# Design review: a nanobody against a DUF2218 protein

The target is a DUF2218 domain-containing protein from Mycobacteriales.

Target sequence: MAEHVYPVASLAVVSTDRPHRYGKQLVGHLGRRHGGEWDAETGAGWIDLANGRATVAAEGEALRLRVAAESDEELVRLEDVVGGHLVRFGERDELSVAWERDSASR

Starting nanobody, numbered sequentially rather than by an antibody scheme: EVQLVESGGGLVQPGGSLTLSCAASGFTFSSYSMAWYRQAPGKKRELVAYITYQGRTYYMDSVKGRFTISRDNAKNSVYLQMNSLRAEDTAVYYCAKAYGLLNPGGNAEVDYWGQGTLVTVSS

Every structure described here, and every gain, loss or lack of change in binding, is computed rather than measured.

## CDR3 and its neighbouring loops

Round 1 mutates tyrosine 99 to aspartate in the binder's CDR3, and the variant is predicted to bind more weakly than the starting design, which remains the reference. Tyr99 lies against target Gly84, His85 and Arg88, with a hydrogen bond from its backbone to His85. The variant has no reliable pose, but a short carboxylate probably cannot replace a broad ring on this helix, even near an arginine.

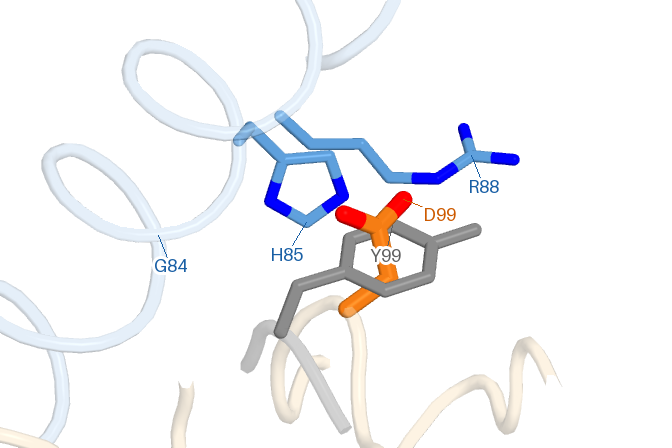
Tyrosine 99 to aspartate, overlaid on the earlier pose, with the old side chain gray, the new one orange and target Gly84, His85 and Arg88 blue. Dashes in these pictures mark polar contacts in a single prediction; the text goes by what most predictions agree on, which may be fewer bonds.

Round 2 changes asparagine 103 to aspartate, also in CDR3. This design is predicted to bind more tightly and becomes the reference. Asn103 only grazes target Arg77, whereas Asp103 forms a salt bridge with target Arg33. Adding a complementary charge with little change in size apparently outweighs the loss of packing between binder Tyr32 and target Glu91.

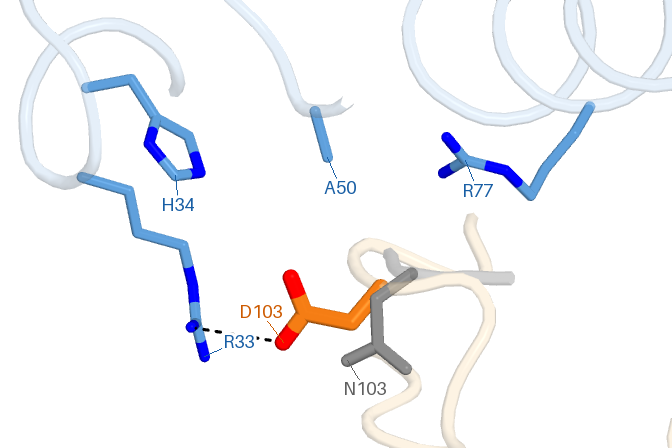
Asparagine 103 to aspartate, with target Arg33, His34, Ala50 and Arg77.

Round 3 combines serine 33 to histidine in CDR1 with leucine 102 to serine in CDR3. The pair is predicted to bind far more weakly and is dropped. In the reference, binder Ser33 hydrogen-bonds to target Asp80, while Leu102 rests against target Arg33 and Val81 and bonds through its backbone to Arg77. No dependable pose emerges; crowding by histidine and loss of leucine's nonpolar surface are both plausible causes.

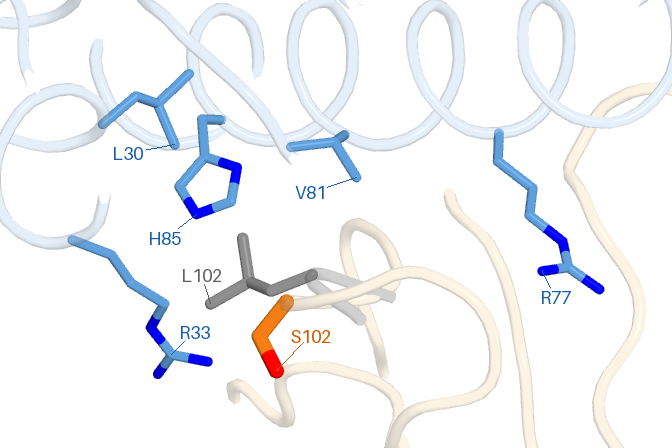
Leucine 102 to serine, among target Leu30, Arg33, Arg77, Val81 and His85.

With tyrosine 53 to phenylalanine in CDR2 and tyrosine 99 to leucine, round 4 is predicted to bind much more weakly, so the reference stands. Tyr53 only skims target Asp80 and Trp99, while binder Tyr99 covers target Gly84, His85 and Arg88. The variant cannot be placed with confidence. Losing the ring at 99 would fit round 1, although this pair does not isolate it.

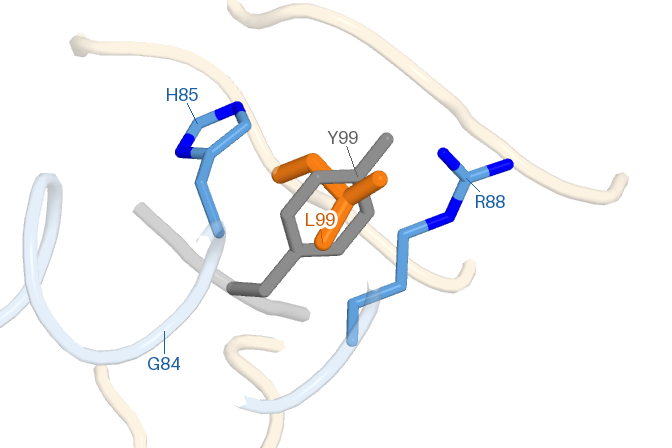
Tyrosine 99 to leucine, beside target Gly84, His85 and Arg88.

## CDR1, CDR2 and the face around target Arg77

In round 5, serine 31 to threonine in CDR1 is predicted to weaken binding and is not kept. Ser31 has no stable contact, and Thr31 just brushes target Val87, while binder Leu102 loses its packing with target Val81. In this setting the extra methyl group seems to gain too little to offset that loss.

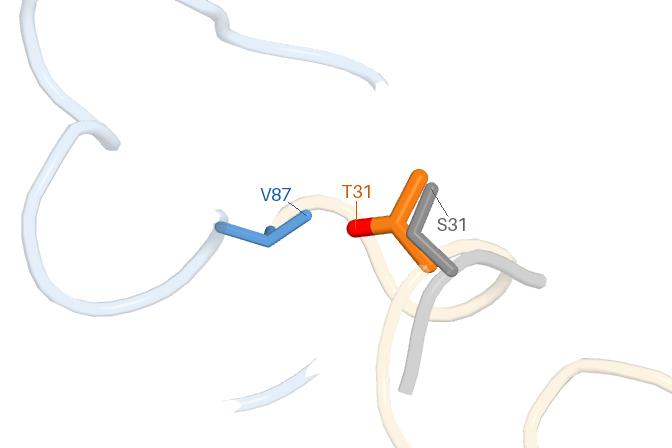
Serine 31 to threonine, near target Val87.

Round 6 pairs tyrosine 32 to tryptophan in CDR1 with leucine 101 to phenylalanine in CDR3. Predicted binding is far weaker, and neither is carried forward. In the reference, Tyr32 touches target Val87, and Leu101 lies along target Arg77 while hydrogen-bonding to it through the backbone. Both replacements add bulk, but without a trustworthy pose any crowding is conjecture.

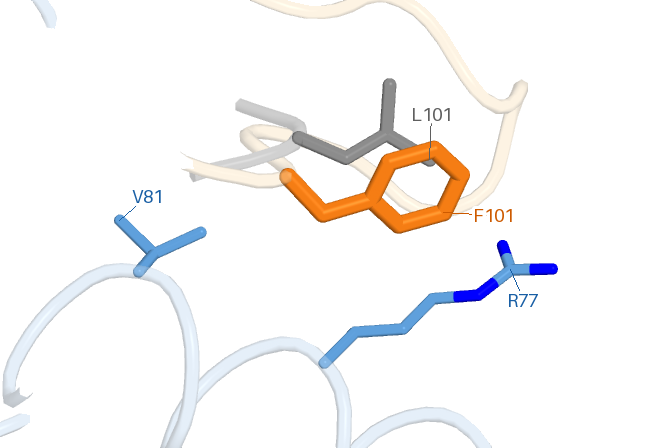
Leucine 101 to phenylalanine, with target Arg77 and Val81.

Round 7 tries glutamine 54 to asparagine in CDR2 alongside leucine 101 to phenylalanine. It too is predicted to bind far more weakly and is discarded. Gln54 makes only glancing contact with target Val76 and Glu79, and the variant has no settled pose. Phe101 is common to this round and the previous one, which suggests, without proving, that a rigid ring fits target Arg77 less well than leucine.

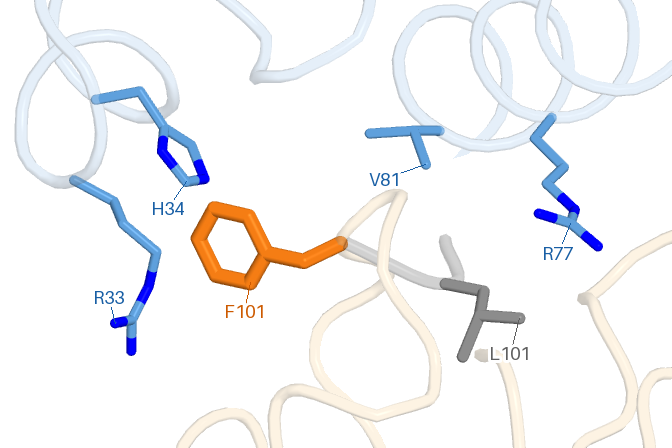
Leucine 101 to phenylalanine, with target Arg33, His34, Arg77 and Val81.

Round 8 mutates tyrosine 58 to isoleucine in CDR2, giving a design that is predicted to bind more tightly and takes over as the reference. Both side chains lean on target Arg77, so the ring appears dispensable. Binder Tyr99 gains a backbone-to-backbone hydrogen bond with target His85, while Leu102 loses its packing with target Val81. The smaller residue may let the loops settle differently, though the local contacts do not explain the gain.

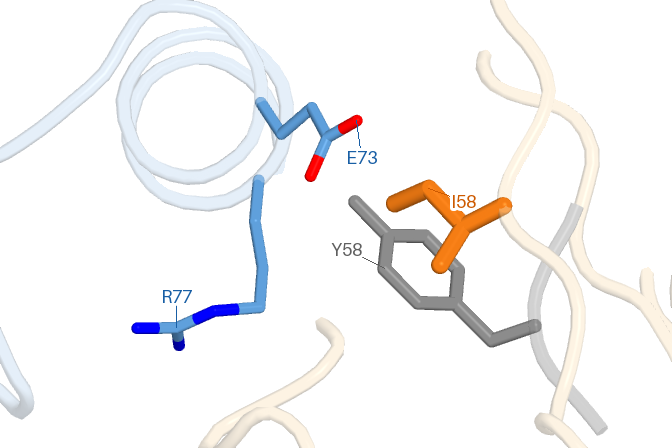
Tyrosine 58 to isoleucine, beside target Glu73 and Arg77.

Round 9 makes two mutations, tyrosine 32 to tryptophan and aspartate 103 to asparagine. The result is predicted to bind about as tightly as the reference, which stays. Position 32 trades a hydrogen bond to target Glu91 for packing against Arg88, and position 103 trades its salt bridge with target Arg33 for a backbone hydrogen bond to Arg77.

Elsewhere, binder Thr28 engages target Glu91, and the backbone of binder Ser31 bonds to target Arg88. Binder Tyr53 loses a hydrogen bond to target Trp99, and binder Tyr99 loses its Gly84 contact and its backbone-to-backbone bond with His85. A benefit from tryptophan may be cancelled by the reversal of round 2.

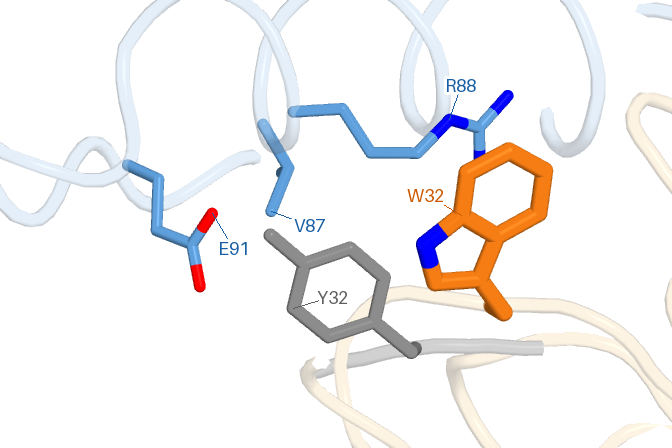
Tyrosine 32 to tryptophan, with target Val87, Arg88 and Glu91.

## The target's Trp99 loop and the helix through Arg88

Glutamine 54 to arginine, in round 10, is predicted to bind far more weakly and is set aside. Gln54 now sits at the margin of target Glu79, Ala98 and Trp99. The nearby glutamate might seem to invite a positive charge, yet no reliable pose results. Arginine may be too long here, but such light contacts do not account for so large a drop.

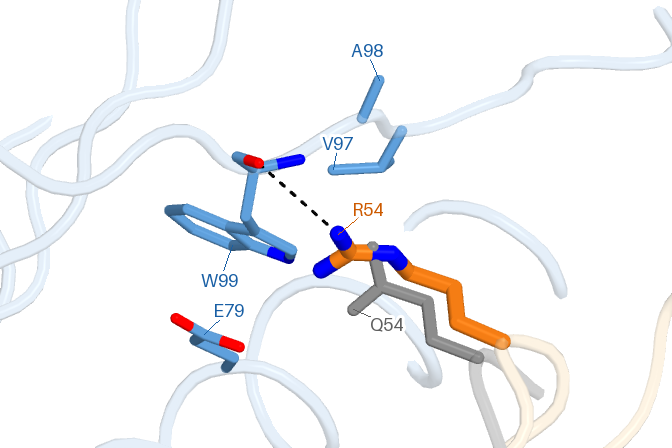
Glutamine 54 to arginine, near target Glu79, Val97, Ala98 and Trp99.

Round 11 changes leucine 102 to isoleucine, and the variant is predicted to bind more weakly, so leucine stays. The backbone hydrogen bond to target Arg77 survives and Ile102 reaches target His85, but binder Ile58 loses its packing with Arg77. Branching closer to the backbone may alter how the binder sits, even with size and hydrophobicity conserved.

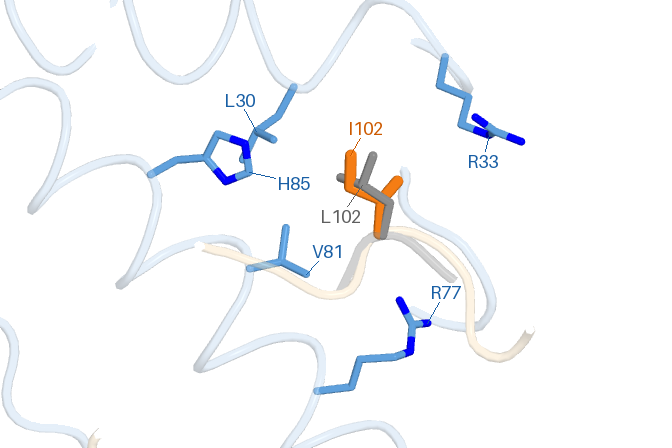
Leucine 102 to isoleucine, among target Leu30, Arg33, Arg77, Val81 and His85.

Round 12 mutates tyrosine 99 to glycine. Much weaker binding is predicted, and the reference is unchanged. Tyrosine's contacts along target Gly84, His85 and Arg88 shrink to a faint touch on Arg88, and the binder shifts. It gains contacts, including a salt bridge from its Arg56 to target Glu79, but loses the Tyr32 bond to target Glu91, along with Ile58's packing and Leu101's backbone bond at target Arg77. Glycine removes the ring and probably loosens CDR3 as well.

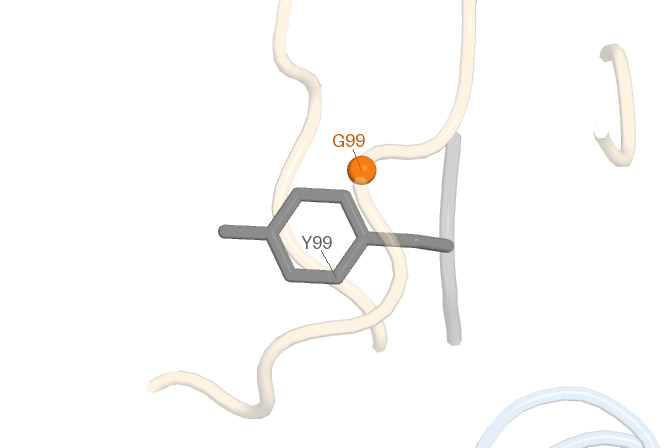
Tyrosine 99 to glycine, with the old binder overlaid on the new pose and no target residue near enough to draw.

Round 13 joins serine 31 to threonine with tyrosine 32 to tryptophan. The combination is predicted to bind far more tightly and becomes the reference. Where Ser31 only grazes target Val87, Thr31 sits against it and bonds through its backbone to target Arg88. Trp32 gives up tyrosine's hydrogen bond to target Glu91 and lies against Arg88, a good partner for a broad aromatic ring.

Binder Thr28 takes over Glu91, as in round 9, and Tyr53 meets target Gly84. Lost are the Tyr53 bond to target Trp99 and the packing of binder Ile58 and Tyr99 with target Arg77 and Gly84, respectively. Since Thr31 alone is unfavorable on an earlier reference, any value it has probably depends on its surroundings, Trp32 in particular.

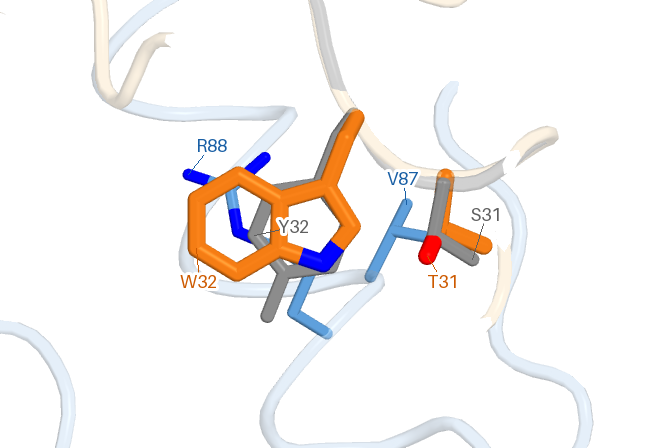
Serine 31 to threonine and tyrosine 32 to tryptophan beside target Val87 and Arg88, with the old binder overlaid on the new pose.

## Around target Asp80, Arg33 and Gly84

In round 14, threonine 28 to lysine and serine 33 to asparagine, both in CDR1, give a design predicted to bind far more weakly. Neither is kept. Thr28 touches and hydrogen-bonds to target Glu91, and Ser33 bonds to target Asp80. The variant cannot be placed reliably. Both sites may need a short hydroxyl side chain, but either mutation could be responsible.

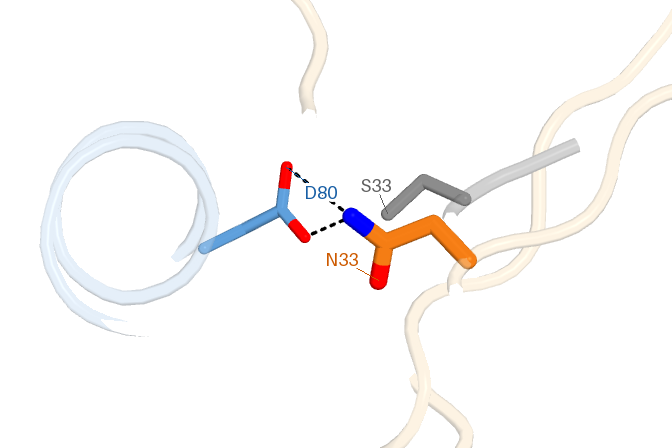
Serine 33 to asparagine, next to target Asp80.

Round 15 changes tyrosine 50 to arginine in CDR2; this is predicted to bind much more weakly and is rejected. Tyr50 both rests against target Asp80 and hydrogen-bonds to it. Arginine could in principle pair with the aspartate, but it yields no convincing pose, suggesting that shape and hydroxyl placement matter more here than opposite charge.

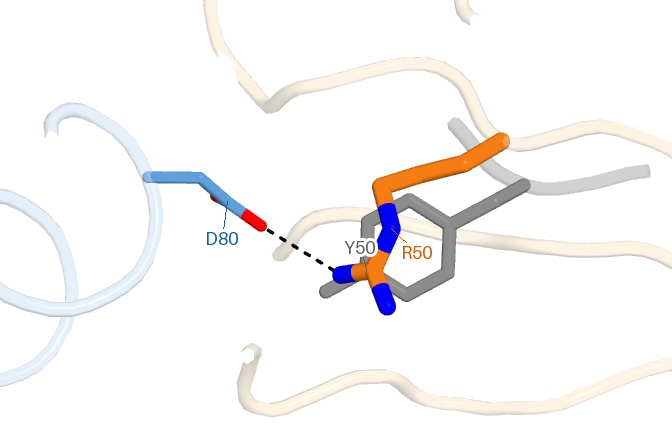
Tyrosine 50 to arginine, next to target Asp80.

Round 16, glutamate 109 to glutamine in CDR3, leaves predicted binding essentially unchanged, and the reference keeps Glu109. Its salt bridge with target Arg33 disappears, and glutamine finds no lasting contact. That bridge seems to contribute little, perhaps because binder Asp103 already offers a negative charge nearby.

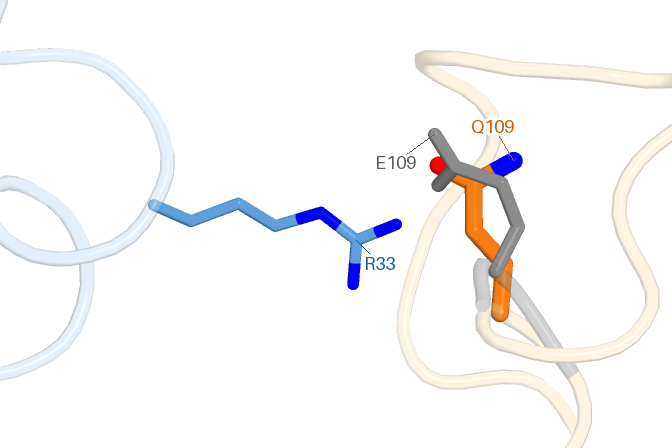
Glutamate 109 to glutamine, with target Arg33.

Round 17 combines tyrosine 53 to phenylalanine in CDR2 with alanine 98 to glutamine in CDR3. The design is predicted to bind more tightly and replaces the reference. Either ring at 53 covers target Gly83, Gly84 and Val87, and neither residue at 98 makes a stable contact. Binder Ile58 gains packing with target Glu73 and Arg77, and Leu101 gains a backbone hydrogen bond to Arg77. Phenylalanine may suit the largely nonpolar patch, provided Tyr99 is intact as it is not in round 4, but the two mutations cannot be separated.

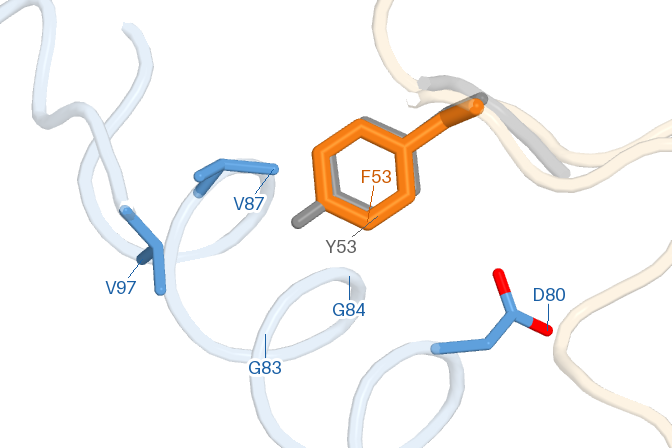
Tyrosine 53 to phenylalanine, with target Asp80, Gly83, Gly84, Val87 and Val97.

## The whole interface

The best design overall comes from round 17 and carries Thr31, Trp32, Phe53, Ile58, Gln98 and Asp103. It is predicted to bind far more tightly than the start, with a confidently modelled interface.

Final sequence: EVQLVESGGGLVQPGGSLTLSCAASGFTFSTWSMAWYRQAPGKKRELVAYITFQGRTIYMDSVKGRFTISRDNAKNSVYLQMNSLRAEDTAVYYCAKQYGLLDPGGNAEVDYWGQGTLVTVSS

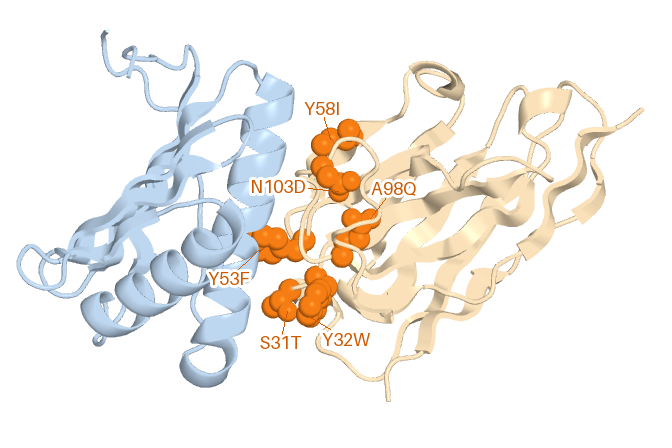
The final complex, with the target pale blue, the binder pale orange and side chains that differ from the start as orange spheres.

The predictions favor a binder that follows the target's helical face from Glu73 to Glu91. At one end, they favor Thr31 and Trp32 together against target Val87 and Arg88, with Thr28 bonding to Glu91. In the middle, the hydroxyls of binder Ser33 and Tyr50 meet target Asp80, and a flat ring at 53 covers the target's glycines. At the other end, aliphatic Ile58, Leu101 and Leu102 cover target Glu73, Arg77 and Val81, while binder Arg56 pairs with target Glu79.

They also favor aspartate at binder 103, although its salt bridge is not among the final contacts, and tyrosine at binder 99, although it ends with only a backbone bond to target Arg88. They disfavor replacing that tyrosine, putting arginine at 50 or 54 despite the nearby acids, and using isoleucine at 102. Larger residues at binder 28, 33 and 101 and serine at 102 also look unfavorable, though that evidence comes only from paired mutations.